# Side chain by side chain: a minibinder for an antibiotic biosynthesis monooxygenase

The target was an antibiotic biosynthesis monooxygenase from Pseudomonadota, possibly just one domain of the full protein.

Target sequence: MFKPLIAAVTLALAGGARAQPVVLINPFEVSPGQEEVALRAWEQSAEFLAKQPGYRSTRLHRALLSNARFTFINVAEWDSMEAFEMATRAMQGERREPPPEGVKSNPALYQVIRN

The starting design was a 94-residue minibinder: NNSSWYNKPMPKEFLYKVINSMKERVEALLEILKDQKGSKLYKQLKKLEKALDKAEKKLDKVDEDDEKKKQKILKILFKLYAALTKLADAVAAQ

Folding the sequences together gives this model.
Amino acid sequence: MFKPLIAAVTLALAGGARAQPVVLINPFEVSPGQEEVALRAWEQSAEFLAKQPGYRSTRLHRALLSNARFTFINVAEWDSMEAFEMATRAMQGERREPPPEGVKSNPALYQVIRN
Amino acid sequence: NNSSWYNKPMPKEFLYKVINSMKERVEALLEILKDQKGSKLYKQLKKLEKALDKAEKKLDKVDEDDEKKKQKILKILFKLYAALTKLADAVAAQ
């Protein structure tokens, strides 16, 4: 009884520790005239991140109305918080460029809590 | 505030956390395969365990402010993470 229960809990923890998917949601505040600069910077980051272990997908969204606070919102899926954190820290190590002028990002990690 | 939470210097504590998390996963997978110690999967997991130990020993010698060496360790861990994910998927599929 004791050994089978421990094995079941160990397997559940290994499965849980492996696969708690996370969603990055990154809204961008973009000064007028800086939209193409923001897109080019985003594309360079997206190209690097798309090659990293644990990457699933990304979708960049453009506001439909010009008075929206966030011109772009990126929504990306990752296998785990660790995979995302490793990927972003690896990106910092490859080349550090100053943030584009007039582009402010607000990234955070989320999980789905309702469907 | 441009990406402040992931643009900060990388603490060695983060790298130890990643190593320990992967060690726990390897140990759990080895326990699942305890009756298959001759299998290719079991041998590959033991090899990964040794690689994690080696990475930890290297990290022990890295100064906290040596970002370049910490980034080299991170690249090693990233490769080990990818290998672990493949092996975990293979164990789950059998």
């Amino acid at each position: 009884m004791f050994k089978p229960l421990i094995a079941a809990v160990t397997l559940a923890l290994a499965g849980g520790a492996r696969a708690q998917p996370v969603v990055l949601i990154n809204p961008f505040e973009v000064s007028p005239g800086q939209e193409e600069v923001a897109l080019r910077a985003w594309e360079q980051s997206a190209e690097f991140l798309a090659k990293q272990p644990g990457y699933r997908s990304t979708r960049l969204h453009r506001a439909l109305l010009s008075n929206a606070r966030f011109t772009f919102i990126n929504v990306a899926e990752w296998d785990s918080m660790e995979a995302f954190e490793m990927a972003t820290r690896a990106m910092q190590g490859e080349r550090r460029e100053p943030p584009p002028e007039g582009v402010k990002s607000n990234p955070a990690l989320y999980q789905v809590i309702r469907n | 505030n441009n990406s402040s939470w992931y643009n900060k210097p990388m603490p060695k504590e983060f790298l130890y956390k990643v190593i320990n998390s992967m060690k726990e996963r390897v140990e759990a997978l080895l326990e699942i395969l305890k009756d298959q110690k001759g299998s290719k999967l079991y041998k590959q997991l033991k090899k990964l365990e040794k690689a994690l130990d080696k990475a930890e020993k290297k990290l022990d010698k890295v100064d906290e402010d040596d970002e370049k060496k910490k980034q080299k360790i991170l690249k090693i861990l990233f490769k080990l993470y990818a290998a672990l994910t493949k092996l975990a998927d293979a164990v789950a599929a059998q």

The site centered on the target's helical stretch from E82 to E94, with nearby loops around P53 and P99 and a segment near the N-terminus. The binder met it with an N-terminal loop, helix 1 and helix 3.

All structures here were computed, and every effect came from comparing predicted interfaces, with nothing measured. Each round made one or two replacements in the baseline, the best design up to that point.

## Round 1: K8P and F14D

For the binder carrying K8P and F14D, predicted association with the target was strongly disfavored relative to the baseline. No reliable binding pose emerged. Binder K8 had only grazed target R89 and Q92, but F14, on helix 1, had rested against target E85, M86 and R89. Swapping that ring for an acid beside E85 was a plausible cause, though proline may also have distorted the loop.

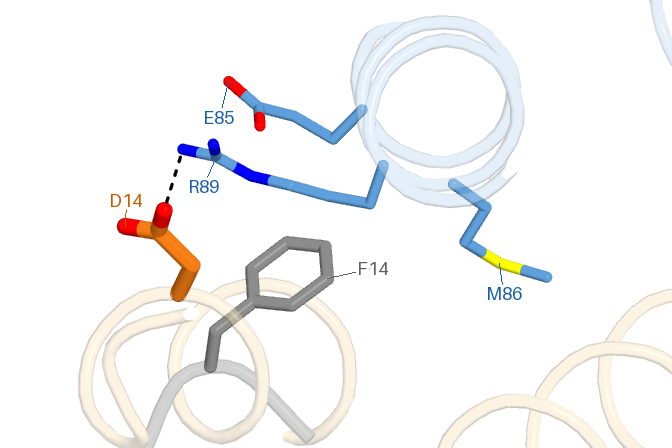
F14D beside target E85, M86 and R89, with the old side chain in gray, the new one in orange and target residues in blue. These views use one predicted model apiece and draw its polar contacts as dashes; the text goes by what most predictions agree on, which may be fewer bonds.

## Round 2: M10D and F14E

The M10D and F14E replacements reduced predicted affinity. Binder D10 kept methionine's contact with target R89 and added a salt bridge, but E14 traded the ring's packing for a negative charge close to target E85. The pose shifted, and binder Y81 and A82 came off target P53. Repulsion and lost packing probably outweighed the new ion pair.

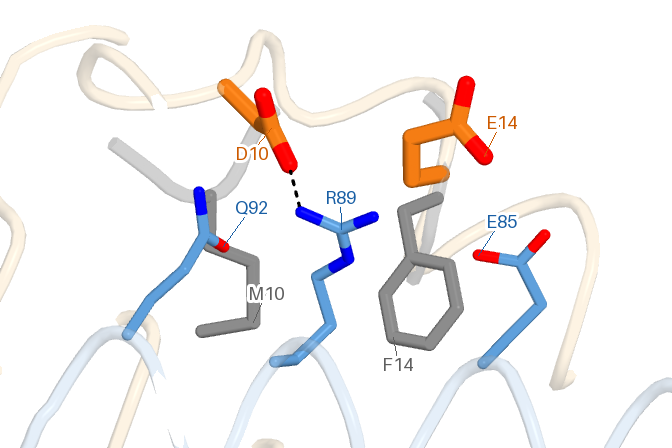
F14E and M10D with target E85, R89 and Q92, the old binder overlaid on the new pose.

## Round 3: N7T and M10E

Seemingly, the variant with N7T and M10E had far lower modelled affinity than the baseline. In the binder's loop, N7 had made a backbone hydrogen bond to target Q92, and M10 had leaned on target R89. An acid near arginine looks attractive on paper, yet the variant found no dependable pose, leaving no contacts to show which replacement was responsible.

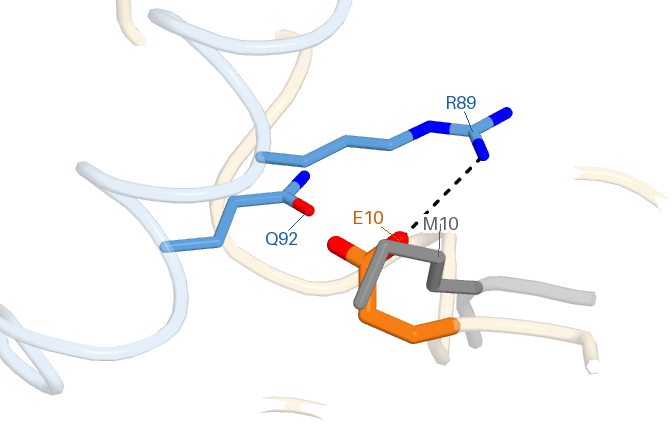
M10E near target R89 and Q92.

## Round 4: Y81V and A82V

With Y81V and A82V, predicted affinity was sharply lowered. Binder Y81, on helix 3, had covered target P53, A83 and M86 and hydrogen-bonded to S80, while binder A82 also touched P53. The variant could not be placed with confidence. Valine lacks tyrosine's reach and hydroxyl, and two β-branched residues in a row may also have strained the helix.

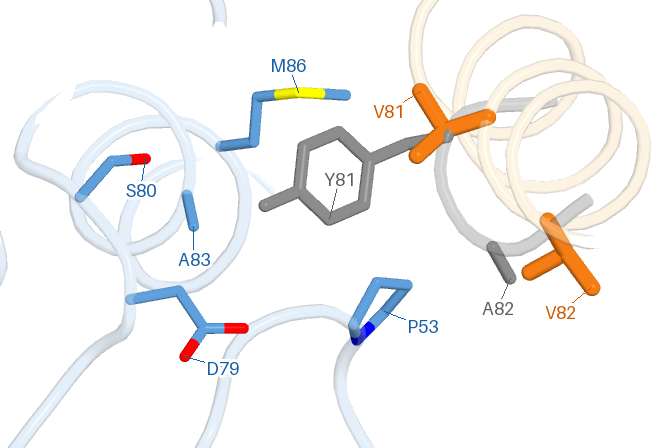
Y81V and A82V among target P53, D79, S80, A83 and M86.

## Round 5: Y6F and N7G

For the binder carrying Y6F and N7G, predicted association was favored over the baseline. Both original loop residues had made backbone hydrogen bonds to target Q92, and Y6 had also lain against target T88 and P107. Now F6 sat on target R96, G7 only brushed Q92, and binder W5 picked up a backbone hydrogen bond to Q92. Glycine's flexibility may have let the loop resettle, though neither replacement was tested alone. This pair became the baseline.

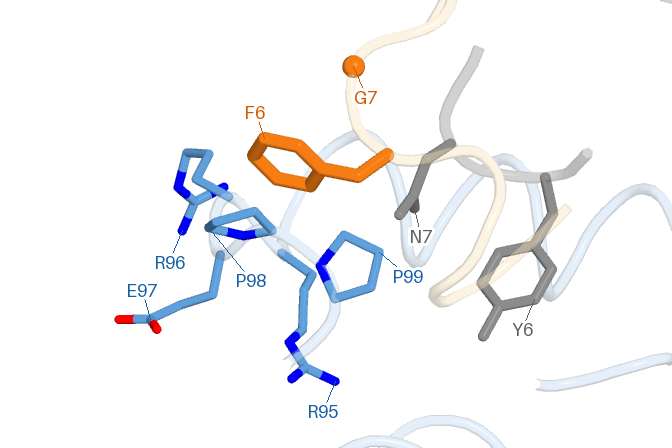
Y6F and N7G along target R95 to P99, the old binder overlaid on the new pose.

## Round 6: S3K and Q71L

The S3K and Q71L replacements weakened predicted binding. Binder position 3 went from skimming target S105 to resting on target P99. On helix 3, L71 kept glutamine's contact with target G93 but lost its hydrogen bond to the backbone of target R89. Leucine's side chain cannot make that bond, a likely cost that the lysine did not appear to repay.

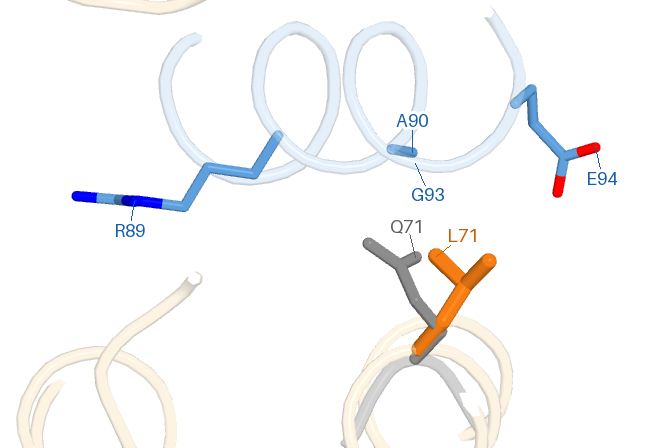
Q71L beside target R89, A90, G93 and E94.

## Round 7: L29Y and L77K

The variant with L29Y and L77K appeared to have much lower affinity in the prediction. No convincing pose was found. Binder L29, on helix 1, had sat against target A17, while L77, on helix 3, had hardly reached target M86. Tyrosine may have been too bulky, or lysine may have disturbed the binder's own packing.

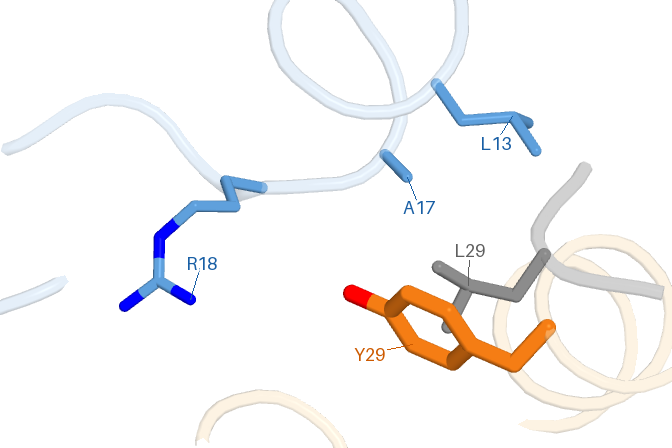
L29Y near target L13, A17 and R18.

## Round 8: F6W and K8H

With F6W and K8H, expected affinity was lowered relative to the baseline. Where binder F6 had touched target R96, tryptophan spread along the target loop from R95 to P99. Binder H8 stayed as marginal to target Q92 as lysine had been, and binder Q71 lost its contact with target G93. The contacts did not clearly explain the decline, but broader coverage was no guarantee of a better design.

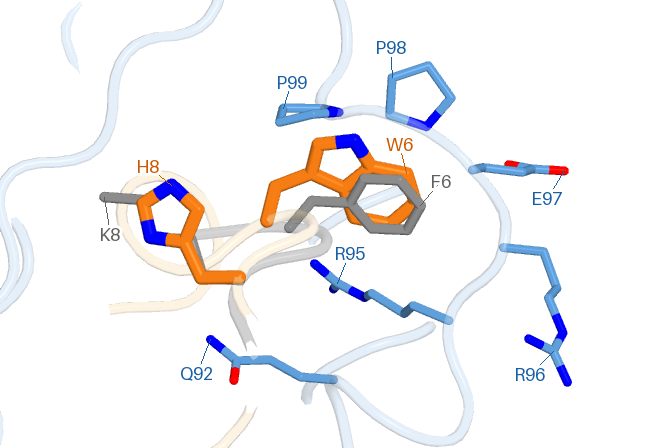
F6W and K8H with target Q92 and the loop from R95 to P99.

## Round 9: R25M

For the binder carrying R25M, computed association was heavily disfavored. Binder R25, on helix 1, had lain against target A17 and hydrogen-bonded to its backbone. Methionine touched target L13 and G16 instead. Binder A28 and L29 also left A17, and W5 lost its bond to target Q92. Arginine's long, polar side chain may have helped position the target's N-terminal segment.

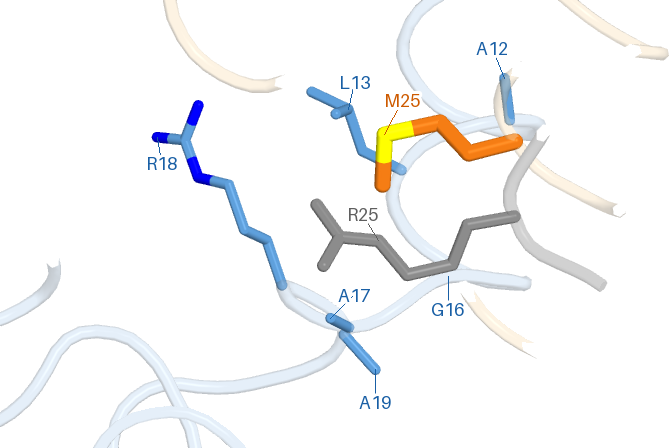
R25M among target A12, L13 and G16 to A19.

## Round 10: F78M

The F78M replacement enhanced predicted affinity. Binder F78, on helix 3, had contacted target P53, M86 and A87. Methionine kept P53 and M86, gave up A87 and reached target Q52 and A90. A flexible hydrophobic chain probably fitted between the target's loop and helix better than a rigid ring.

The gain came even though binder R25 lost its hydrogen bond to target A17 and W5 lost its bond to target Q92, so those bonds alone seemed unlikely to explain round 9. M78 joined the baseline.

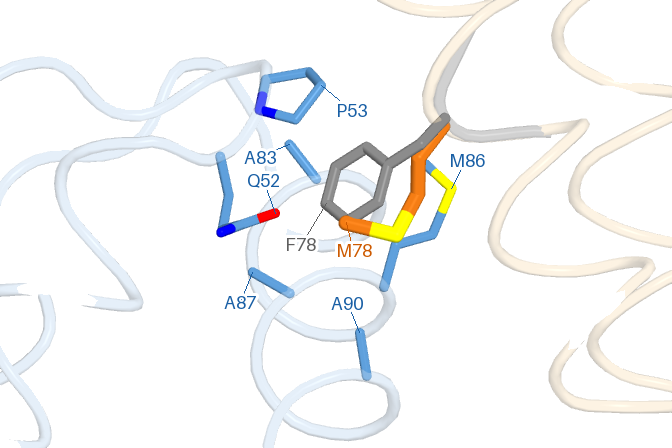
F78M among target Q52, P53, A83, M86, A87 and A90.

## Round 11: M10L

Seemingly, the M10L variant's predicted affinity was about the same as the baseline's. Leucine lay against target R89 just as methionine had, suggesting that either nonpolar side chain could cover the aliphatic part of the arginine. The baseline kept M10.

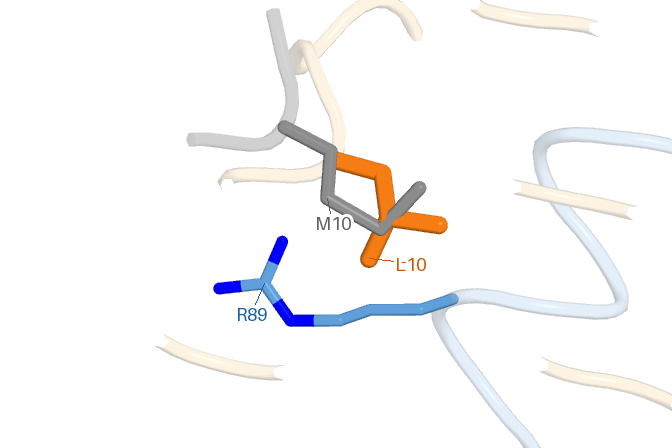
M10L against target R89.

## Round 12: F14Y and L74E

With F14Y and L74E, modelled affinity fell steeply. Binder L74, on helix 3, had nestled against target M86, R89 and A90. Glutamate kept only R89, forming a salt bridge with it. The pose shifted, and binder position 14 left target E85, M86 and R89 for target M81. Binder V18 also lost target M86, and Q71 lost its hydrogen bond. As in round 2, an ion pair with R89 apparently could not make up for disrupted packing.

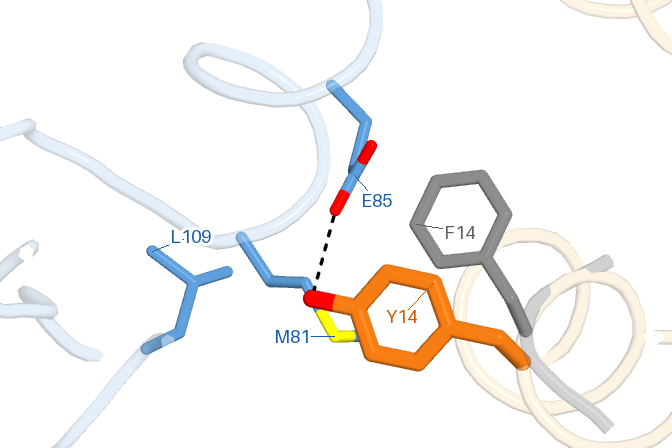
F14Y with target M81, E85 and L109, the old binder overlaid on the new pose.

## Round 13: W5V and L29N

For the binder carrying W5V and L29N, association was predicted to be more favorable than for the baseline. Binder W5 had rested on target F84, E85 and R89, whereas in the shifted pose the smaller valine met target Q92. Binder L29 had no consistent contact by this point, but asparagine touched target A17 and hydrogen-bonded to its backbone. Nearby, binder A28 gained target G16 and A17, and R25 gained target A19. A better seat for helix 1 may have helped, though the credit could not be divided. Both replacements were carried forward.

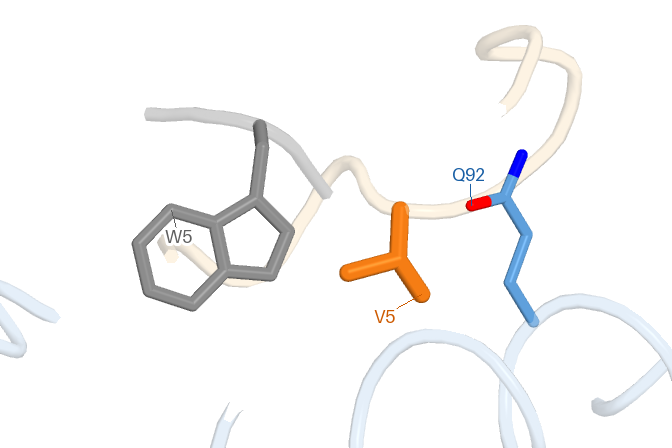
W5V beside target Q92, the old binder overlaid on the new pose.

## Round 14: Y81S and D89W

The Y81S and D89W replacements greatly reduced predicted affinity. Binder S81 barely reached target M86, giving up tyrosine's contacts with target P53 and A83 and its hydrogen bond to S80. Binder position 89, previously without a stable partner, now placed tryptophan on target R18. Together with round 4, this suggested that the large ring at binder position 81 was hard to spare.

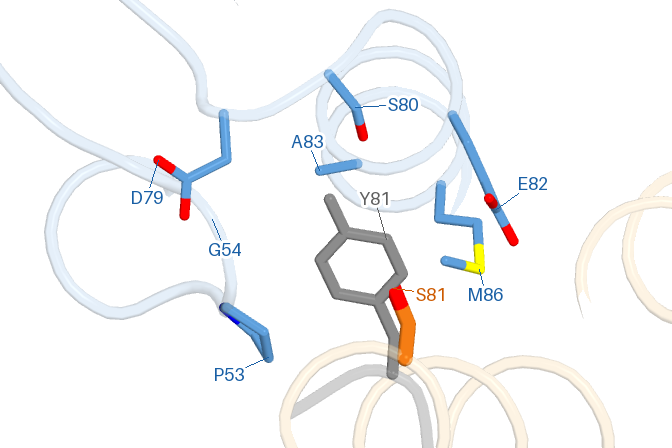
Y81S with target P53, S80, A83, M86 and their neighbors.

## Round 15: L77V and A88G

The variant with L77V and A88G seemed to match the baseline in predicted affinity. Binder V77 grazed target M86 as leucine had, and G88 lost alanine's faint touch on target A17. Both helix 3 positions were peripheral to the interface, which probably explained the tolerance. Neither replacement was kept.

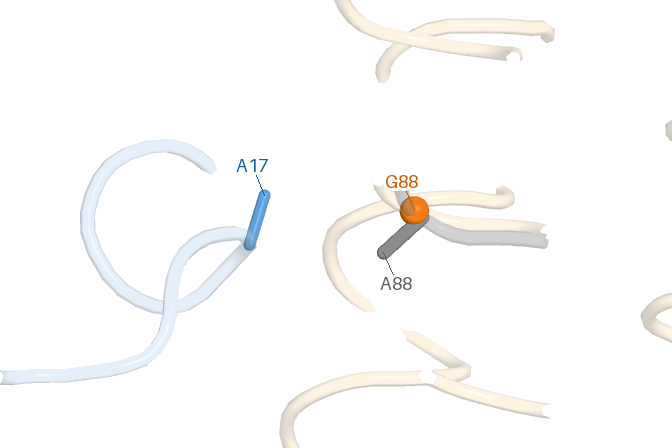
A88G near target A17.

## Round 16: F6H and T85S

With F6H and T85S, predicted affinity was neither clearly raised nor lowered. Binder F6 had by now settled along target E97, P98 and P99, and histidine retained only P99. Binder S85 lost threonine's slight contact with target D79. As in round 8, the extent of contact with the target loop was a poor guide to the outcome. The baseline was unchanged.

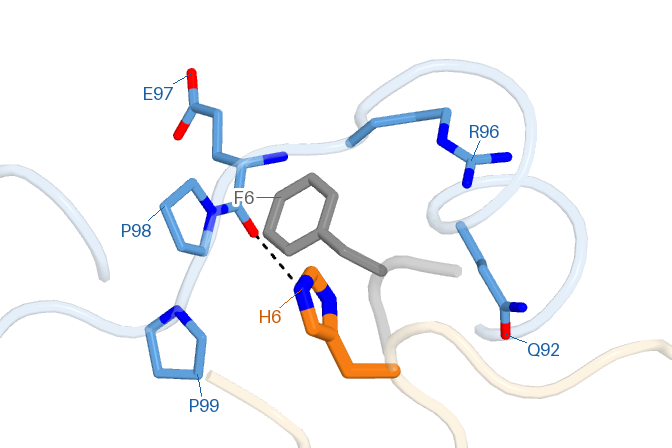
F6H with target Q92 and R96 to P99, the old binder overlaid on the new pose.

## The best design

The best design came from round 13 and carried W5V, Y6F, N7G, L29N and F78M. It was predicted to bind far better than the starting design, with a confidently modelled interface.

Final sequence: NNSSVFGKPMPKEFLYKVINSMKERVEANLEILKDQKGSKLYKQLKKLEKALDKAEKKLDKVDEDDEKKKQKILKILMKLYAALTKLADAVAAQ

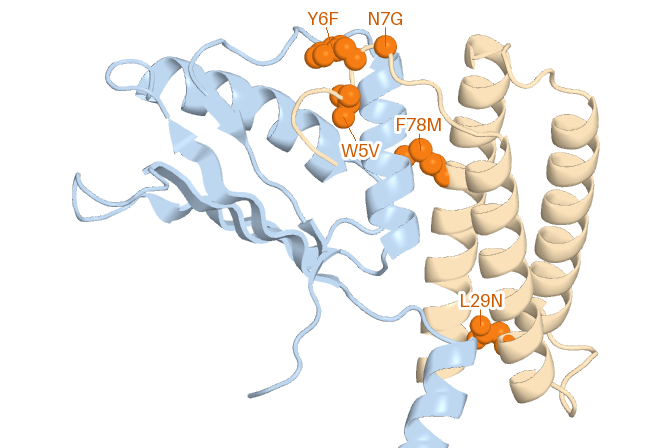
The whole final complex, with the target in pale blue, the binder in pale orange and side chains that differ from the start as orange spheres.

## What this target wants

The predictions favored hydrophobic cover around target M86, supplied by binder F14, V18, L74, M78 and Y81. At binder position 78, methionine beat phenylalanine in a direct comparison. At 81, the favored residue was tyrosine, spanning target P53 and M86 while hydrogen-bonding to S80. Binder position 10 accepted methionine or leucine against target R89.

Polar side chains lined this core. Binder K17 paired with target E85, S21 hydrogen-bonded to target E82, and Q71 and N29 bonded to the backbone at target R89 and A17, respectively. Arginine was strongly preferred to methionine at binder position 25. In the binder's loop, the predictions favored V5, F6 and G7, although each arrived alongside another replacement.

The changes to avoid, on these predictions, were acids at binder positions 10, 14 and 74, small residues at 81, and loss of the hydrogen-bonding side chain at 71. Each of those lessons came from paired replacements, so none is certain individually. Across them, the designs that fared best kept their nonpolar packing on the target helix, and a new salt bridge to target R89 never compensated for losing it.